# Editing a nanobody against a bacterial insulinase family protein

Our target was a bacterial insulinase family protein, possibly a single domain of it: MKFARTIRFDKSDLNIFPVAAEEGELALVGTFSFSNIQSQDLKGKVKQAFSNGFIGCSSFGYSTLVSLVKVNEDDLIKLKHNVGQYFIEHYGAPSKAIAEKAASEEINFMSDLCKDHELGSLLSVSREWSEEGIKERFRTLPKAESCAEQKIWTVVDED

Our starting nanobody, numbered sequentially along the chain, was: EVQLVESGGGLVQPGGSLTLSCAASGFTFFIKKMAWYRQAPGKKRELVAGINAIGEQDYMDSVKGRFTISRDNAKNSVYLQMNSLRAEDTAVYYCATHKRGRPGSGQVWGQGTLVTVSS

The two are predicted to dock like this:
């Protein structure tokens, strides 16, 4: 089945996020991780994580990019358990059953996002606050072998 | 099928107290920020109190020290304890949360519960 793993082309994530994910972590969209942040604290590296971060589920650090990969059901079962424990420890989940149900919902959201794209595709996210809540946008980038020269990245980012 | 159902409103004298309740269903409650808003006739809806996923609270200035927001993640419920009520607290009170950031995202509201502070 299609899913996502963290990937990076350079060391930028290490400098812009409070905690950067390693390469190759199973990833979630990670919007839930901003439920604990007060709006006055949304600055610097925390704001960058909100704006552009997927969450890696080994470190629970952030990555600007994920790649679409094949995973098996056993990988997702282990992921559900790991994310469920994270919800118990850091988000006040009232039971293991409720925590793992929430983990399954996050996994399903990421899986649904991935199924519309080809294996090896790169995804990025952007978030902003709006009057109606958090808006998220996902963009597909060319596969790694066709990266860098593309108009989108080269034209927009000089720094 | 996200639902928020407010209750506990009513008529109360100035200086009195009320407890509002909000029962939530159809979403993962423990991970969401929750809030109470209120709307008086002819006025815009305003944020009264908020509580994040780990229980950190915030309040508008005019209710600080009088109102207390709380949550019970096992019961999927949010509460607003309102003490030392004043005439200007008269409003319909709404429980709210935010949807996830896909198309159709936005605030989700209950139908509201009326609080009337009058002698």
């Amino acid at each position: 089945m299609k899913f996502a793993r963290t990937i990076r082309f350079d060391k930028s994530d290490l400098n812009i996020f409070p905690v950067a994910a390693e390469e190759g972590e199973l990833a979630l969209v990670g919007t839930f991780s901003f439920s604990n942040i007060q709006s006055q604290d949304l600055k610097g590296k925390v704001k960058q994580a909100f704006s552009n971060g997927f969450i890696g589920c080994s470190s629970f650090g952030y990555s600007t990019l994920v790649s679409l990969v094949k995973v098996n059901e056993d990988d997702l079962i282990k992921l559900k358990h790991n994310v469920g424990q994270y919800f118990i420890e850091h988000y006040g989940a009232p039971s293991k059953a409720i925590a793992e149900k929430a983990a399954s919902e996050e996994i399903n959201f990421m899986s649904d996002l991935c199924k519309d794209h080809e294996l090896g595709s790169l995804l990025s996210v952007s978030r902003e606050w709006s009057e109606e809540g958090i808006k998220e946008r996902f963009r597909t980038l060319p596969k790694a072998e066709s990266c860098a020269e593309q108009k989108i990245w080269t034209v927009v980012d000089e720094d | 099928e996200v639902q928020l159902v407010e209750s506990g409103g009513g008529l109360v004298q100035p200086g009195g107290s009320l407890t509002l309740s909000c029962a939530a269903s159809g979403f993962t409650f423990f991970i969401k920020k929750m809030a109470w808003y209120r709307q008086a006739p002819g006025k815009k809806r305003e944020l009264v109190a908020g509580i994040n996923a780990i229980g950190e609270q915030d309040y508008m200035d005019s209710v600080k020290g009088r109102f207390t927001i709380s949550r019970d993640n096992a019961k999927n419920s949010v509460y607003l304890q309102m003490n030392s009520l004043r005439a200007e607290d008269t409003a319909v009170y709404y429980c709210a949360t935010h949807k996830r950031g896909r198309p159709g995202s936005g605030q989700v509201w209950g139908q509201g519960t009326l609080v009337t502070v009058s002698s």

All structures and binding effects here were computed rather than measured, and they may be mistaken.

## Round 1

We began with two binder edits, Phe30→Arg and Gly106→Ala. Phe30, in CDR1, sat in a pocket formed by target Phe87, Tyr91, Gly92, Ala93, Pro94, Ile98 and Ala102. Gly106, in CDR3, shared a backbone hydrogen bond with target Glu132.

With these edits, binding was expected to decrease sharply relative to the starting design, which remained our reference, the best design so far. The variant could not be placed reliably. Burying a charge in that largely nonpolar pocket was plausibly costly, though Ala106 may have contributed.

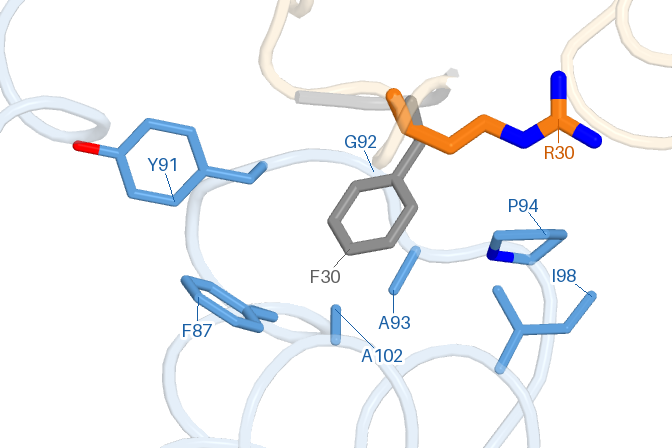
Phe30→Arg laid onto the earlier pose, with the old side chain gray, the new one orange, and target residues including Phe87, Tyr91 and Pro94 blue. Here and below, any dashes link polar atoms that lie close in one sampled model; the discussion ignores those that don't recur across predictions.

## Round 2

Next came Ile54→Leu, Arg100→Lys and Gly106→Leu. Ile54, in CDR2, touched target Asn36 and hydrogen-bonded to it through its backbone. Arg100, in CDR3, formed a salt bridge with target Glu106 and leaned on Phe109, while Gly106 bonded to target Glu132.

These edits yielded a looser predicted binder than the reference. The pose shifted, Leu54 and Leu106 touched their partners without the hydrogen bonds, and binder His98 left target Gly133. Lys100 found no lasting partner, suggesting that charge alone could not replace arginine.

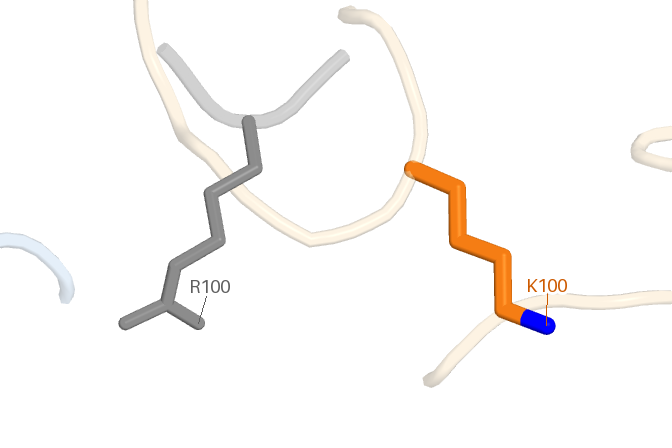
Arg100→Lys, with the old binder laid onto the new pose and no target residue near enough to draw.

## Round 3

Here the edits were Phe30→Ser, Asn52→His and Arg102→Ile. Phe30 filled its pocket, Asn52 in CDR2 hydrogen-bonded to the backbone of target Asn36, and Arg102 in CDR3 rested against target Phe109.

Honestly, this mutant looked like a large step backward in the predictions. No dependable pose emerged. Serine would probably leave the pocket mostly empty, but we could not separate that from the other edits.

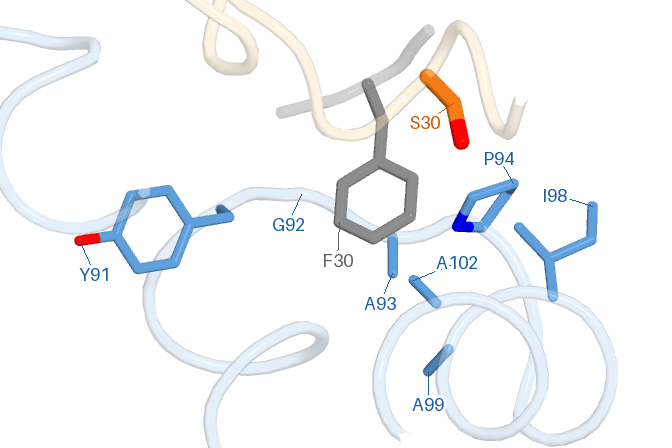
Phe30→Ser among target residues including Tyr91, Pro94 and Ile98.

## Round 4

This round combined Ala53→Ser in CDR2 with Pro103→Asn and Ser105→Thr in CDR3. Ala53 grazed target Ser35, Asn36 and Tyr91, Pro103 had no consistent partner, and Ser105 brushed target Glu132, Ile134 and Lys135.

After these edits, the binder showed a large gain in predicted affinity and became the reference. Ser53 hydrogen-bonded to target Asn36. Asn103 and Thr105 paired their backbones with target Glu136 and Ile134, and the Thr105 hydroxyl also reached the Ile134 backbone. As the pose shifted, Arg100 traded target Glu106 for Glu136, Ile54 lost its hydrogen bond, and His98 left target Gly133.

Proline lacks a backbone NH, so removing it may have helped CDR3 pair with the target's strand, although the credit belonged to the edits jointly.

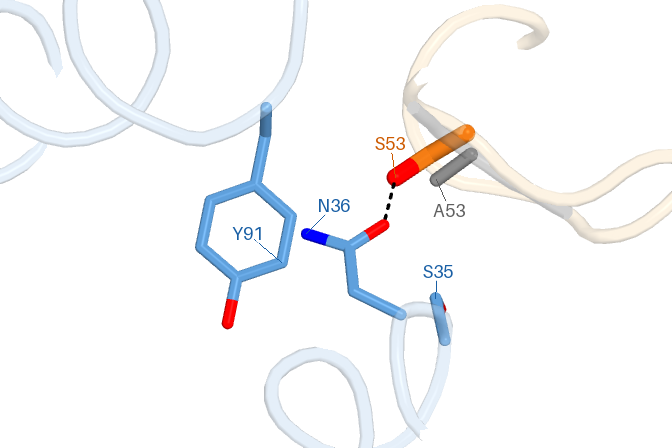
Ala53→Ser beside target Ser35, Asn36 and Tyr91.

## Round 5

Then came Ile31→Leu, Thr105→Leu and Gly106→Thr. Ile31, in CDR1, lay against target Phe32, Phe87 and Tyr91, with its backbone bonded to Ser35. Thr105 bonded to target Ile134, and Gly106 by now only skimmed target Glu132.

This variant's modelled engagement with the target intensified, and we carried it forward as the reference. Leu31 and Thr106 kept their predecessors' contacts. Leu105 gave up the hydroxyl bond but retained the backbone pairing and nestled against target Thr31 and Ile134. That added nonpolar contact offered the most visible explanation, though it was not tested alone.

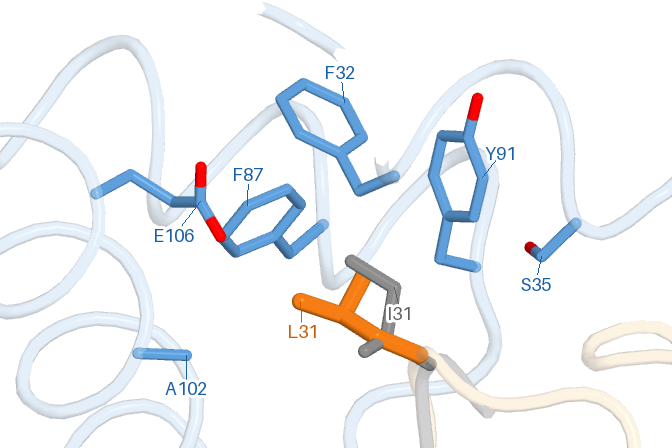
Ile31→Leu with target residues including Phe32, Ser35, Phe87 and Tyr91.

## Round 6

The next set was Phe30→Arg, Arg100→His and Gly104→Ala. Phe30's pocket now included target Ala99. Arg100 hydrogen-bonded to target Thr31, lay against Phe109 and bridged to Glu136, while Gly104 in CDR3 lightly touched target Ile134 and Glu136.

Binding was expected to fall far below the reference, and there was no trustworthy pose to inspect. The echo of round 1 cast suspicion on Arg30, but histidine would also lack the reach of Arg100.

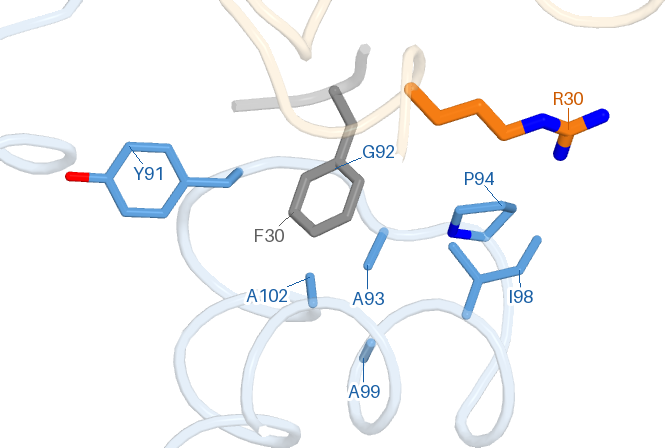
Phe30→Arg near target residues including Tyr91, Ile98 and Ala99.

## Round 7

Arg100→Trp and Gly104→Met replaced the arginine that held target Thr31, Phe109 and Glu136, and the glycine that skirted the target's strand.

Together they yielded a much looser binder in the predictions. Trp100 touched target Thr31 and Ser35 without a hydrogen bond or salt bridge, and Met104 made only glancing contact. Leu105 exchanged target Thr31 for Gly133, and binder Gln107 lost its backbone bond to target Glu132. Added bulk apparently did not repay the lost polar interactions.

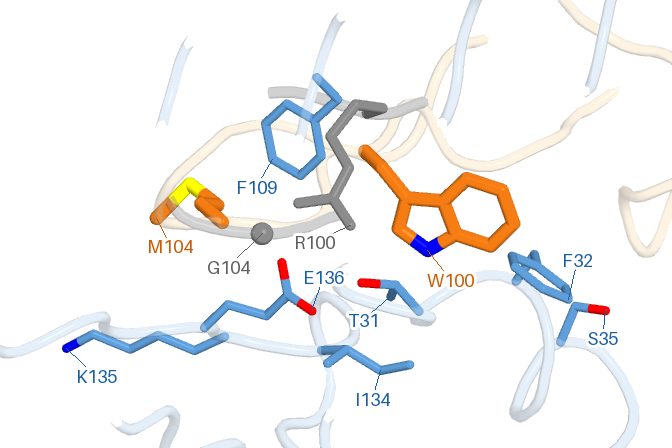
Arg100→Trp and Gly104→Met with target residues including Thr31, Ser35, Phe109 and Glu136.

## Round 8

We turned to Phe30→Tyr and Asn103→Asp. Phe30 occupied the pocket, and Asn103 paired its backbone with target Glu136.

Frankly, the modelled mutant looked like a major setback. Yet Tyr30 kept most pocket contacts, missing target Ala99, and Asp103 kept the backbone bond, while Leu31 lost target Phe32. Such small changes hardly explained the drop. A buried hydroxyl, or repulsion between Asp103 and target Glu136, might have been responsible.

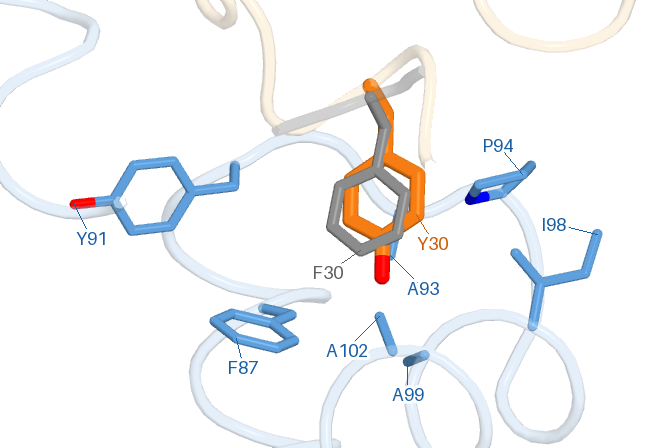
Phe30→Tyr among target residues including Phe87, Tyr91 and Ala99.

## Round 9

This time the edits were Asp58→Leu, Asn103→Asp and Leu105→Asp. Asp58, in CDR2, grazed target Gln38. Asn103 bonded to target Glu136, and Leu105 sat against target Thr31 and Ile134.

Afterward, the binder showed a large loss in computed affinity. Leu58 stayed peripheral and both backbone bonds survived, but Asp105 swapped target Thr31 for Gly133. Binder His98 and Arg100 gained links to target Glu132 and Glu106, respectively. Even so, placing carboxylates beside an already acidic strand was probably unfavorable.

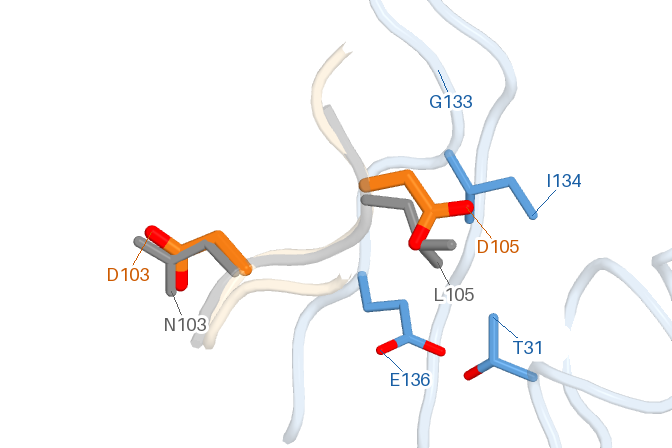
Leu105→Asp and Asn103→Asp with target Thr31, Gly133, Ile134 and Glu136.

## Round 10

Asn103→Thr, Gly104→Ser and Leu105→Ser rewrote the CDR3 stretch that ran along target Ile134 and Glu136 and reached Thr31.

The variant's predicted engagement faded markedly. Backbone pairing persisted, Ser104 touched target Lys135, and Arg100 added a salt bridge to target Glu106. Ser105 bonded to the target Ile134 backbone as threonine once had, but lost leucine's packing. Extra polar contacts seemed a poor substitute, although the neighboring edits could also have hurt.

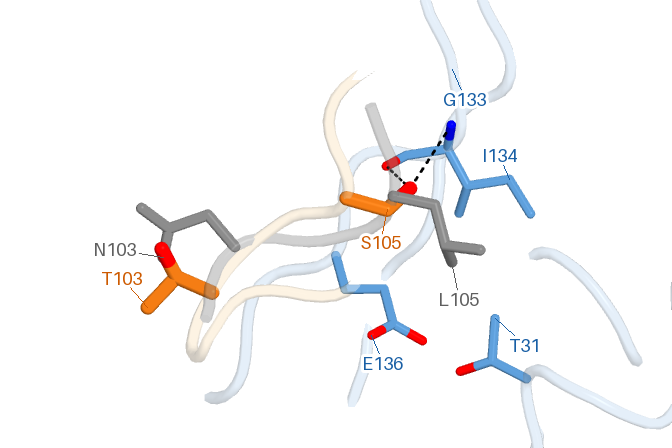
Leu105→Ser and Asn103→Thr with target Thr31, Gly133, Ile134 and Glu136.

## Round 11

Next were Ile54→Phe and Arg102→His. Ile54 rested on target Asn36, and Arg102 now only brushed target Phe109 and Phe138.

With this pair, binding was expected to decrease relative to the reference. Phe54 kept target Asn36 and added His90 and Tyr91, while His102 had no stable contact. The contacts left the cause unclear, though removing a positive charge near the target's glutamates may have mattered.

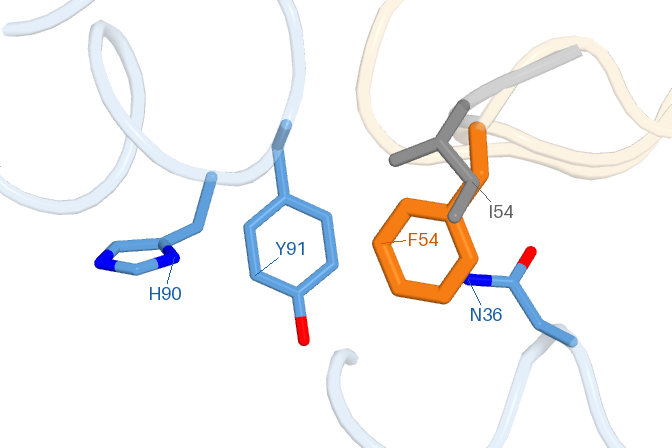
Ile54→Phe beside target Asn36, His90 and Tyr91.

## Round 12

Gly104→Ser and Leu105→Gln took us back to the glycine skimming the target's strand and the leucine against target Thr31 and Ile134.

These edits yielded a weaker predicted binder than the reference. Ser104 made only light contact, and Arg100 switched from target Glu136 to Glu106. Gln105 kept the backbone bond without the packing, again suggesting that this site preferred a nonpolar side chain.

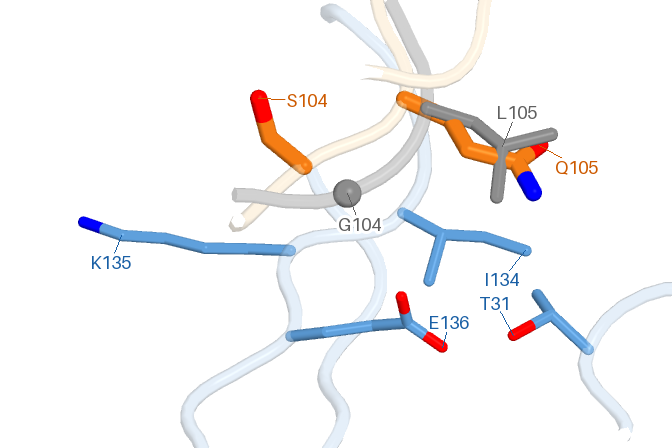
Leu105→Gln and Gly104→Ser with target Thr31, Ile134, Lys135 and Glu136.

## Round 13

Here we had Phe30→Ile, Ser53→Met and Leu105→Lys. Phe30 filled the pocket, Ser53 hydrogen-bonded to target Asn36, and Leu105 covered target Thr31 and Ile134.

In the predictions, this mutant looked like a long step backward. Without a credible pose, we could only infer that losing the aromatic ring, the small hydroxyl or the nonpolar leucine was costly.

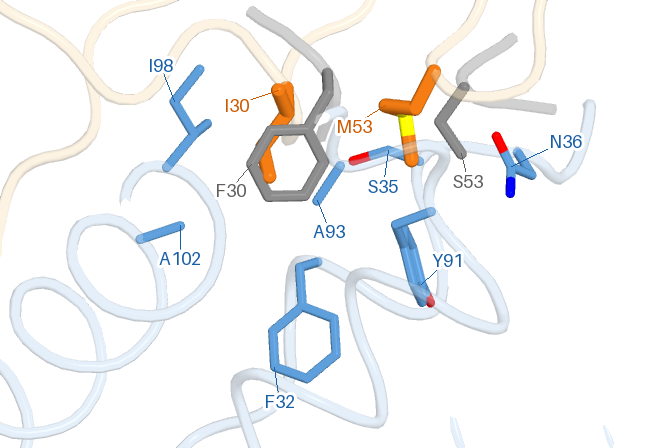
Phe30→Ile and Ser53→Met with target residues including Ser35, Asn36, Tyr91 and Ile98.

## Round 14

Leu31→Gln, Ser53→Thr and Gly104→Lys followed. Leu31 lay against target Phe32, Phe87 and Tyr91, Ser53 bonded to target Asn36, and Gly104 grazed target Ile134 and Glu136.

After these edits, the binder showed a steep loss in predicted affinity, and its placement was uncertain. A polar amide would probably suit that aromatic cluster poorly, but crowding at binder position 53 or 104 was also possible.

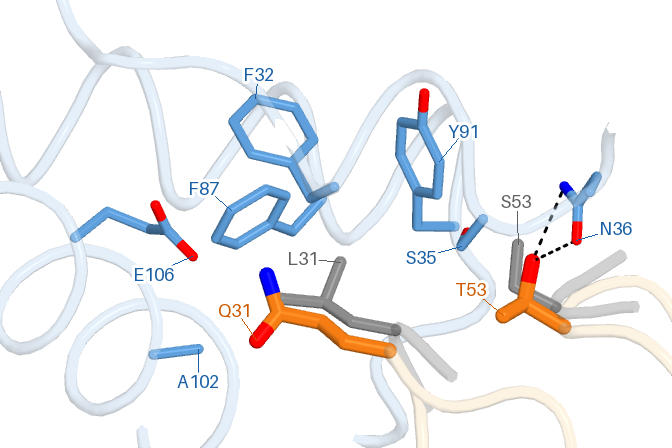
Leu31→Gln and Ser53→Thr with target residues including Phe32, Asn36, Phe87 and Tyr91.

## Round 15

Then came Thr28→Ser and Asn52→Thr. Thr28, in CDR1, touched target Ala102 and hydrogen-bonded to Glu105. Asn52 lay against target Asn36 and bonded to its backbone.

The variant's engagement was predicted to strengthen, and it became the reference. Ser28 kept only the bond to target Glu105, while Thr52 traded its hydrogen bond for packing along target Asn36, Ile37 and Gln38. Ser53 exchanged its earlier bonds to target Asn36 for backbone pairing with Ser35. Binder Lys33 regained its starting contacts with target Ser35 and the Ile37 backbone. The shorter residue at 52 may have let this region settle closer, though neither edit was tested alone.

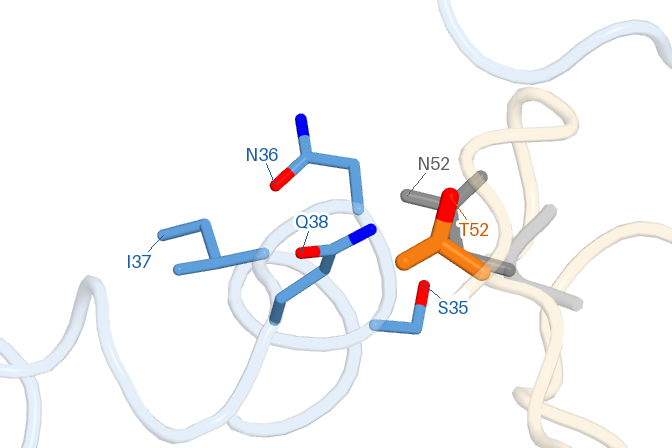
Asn52→Thr beside target Ser35, Asn36, Ile37 and Gln38.

## Round 16

This round brought Asp58→Gly, Gly101→Ala and Gln107→Ile. Asp58 skimmed target Gln38 and Gln40. In CDR3, Gly101 grazed target Phe109, and Gln107 paired its backbone with target Glu132.

Binding was expected to stay about level, so we kept the reference. Gly58 and Ala101 remained marginal, and Ile107 preserved the backbone bond while adding contact with target Glu132. These side chains seemed to matter little, unless their effects cancelled.

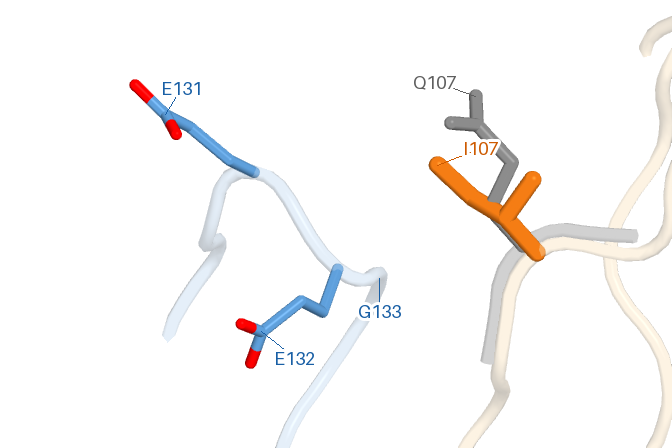
Gln107→Ile beside target Glu131, Glu132 and Gly133.

## Round 17

The edits here were Leu31→Ile, Ser53→Tyr and Gln57→Gly. Leu31 touched the target's aromatic cluster, and Ser53 hydrogen-bonded to target Ser35 and the Asn36 backbone. Gln57, in CDR2, bonded through its backbone to target Gln38.

The combination yielded a far looser modelled binder. Ile31 kept the same contacts, but Tyr53 lay against target Asn36 and Tyr91 without serine's bonds, and Gly57 lost touch. Lys33 also let go, and Phe30 lost target Gly92. The bulky tyrosine plausibly disrupted a close polar fit, perhaps helped by a more flexible Gly57.

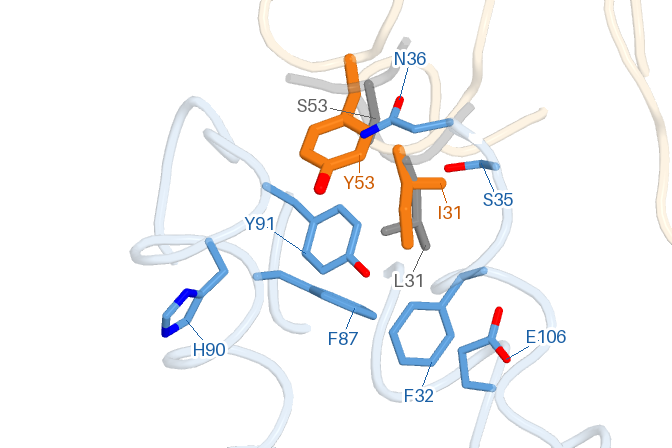
Leu31→Ile and Ser53→Tyr with target residues including Phe32, Ser35, Asn36 and Tyr91.

## What this target wants from a binder

The best design came from round 15 and was predicted to bind far better than the start. It carried Thr28→Ser, Ile31→Leu, Asn52→Thr, Ala53→Ser, Pro103→Asn, Ser105→Leu and Gly106→Thr.

Its sequence was: EVQLVESGGGLVQPGGSLTLSCAASGFSFFLKKMAWYRQAPGKKRELVAGITSIGEQDYMDSVKGRFTISRDNAKNSVYLQMNSLRAEDTAVYYCATHKRGRNGLTQVWGQGTLVTVSS

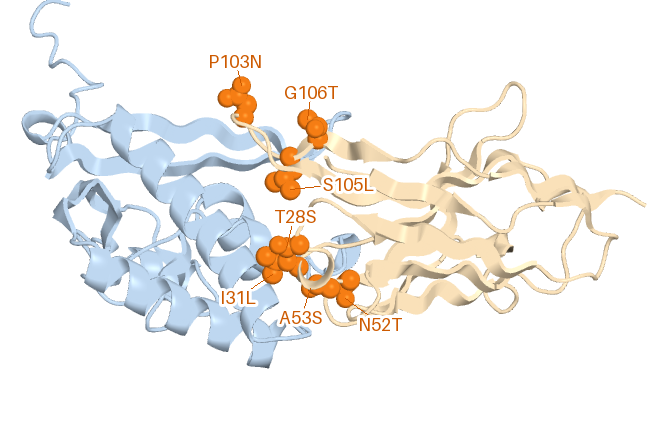
The final complex, with the target pale blue, the binder pale orange, and side chains that differ from the start as orange spheres.

Because edits always came in groups, our lessons were inferences. In CDR1, the predictions favored Phe30 in the target's nonpolar pocket, an aliphatic residue at 31 against its aromatic cluster, and a small hydroxyl at 28 facing target Glu105. In CDR2, they favored compact Thr52 and Ser53 along target Ser35 to Gln38, supported by nearby binder Lys33.

In CDR3, they favored backbone pairing from positions 103, 105 and 107 to target Glu136, Ile134 and Glu132. The preferred side chains were neutral Asn103, nonpolar Leu105, and Arg100 reaching target Thr31, Phe109 and Glu136.

The predictions argued against replacing binder Phe30, Arg100 or Gly104, adding bulk at 53, placing an acid at 103, or making 31 or 105 polar. Additional contacts generally did not improve predicted binding when those core features were lost.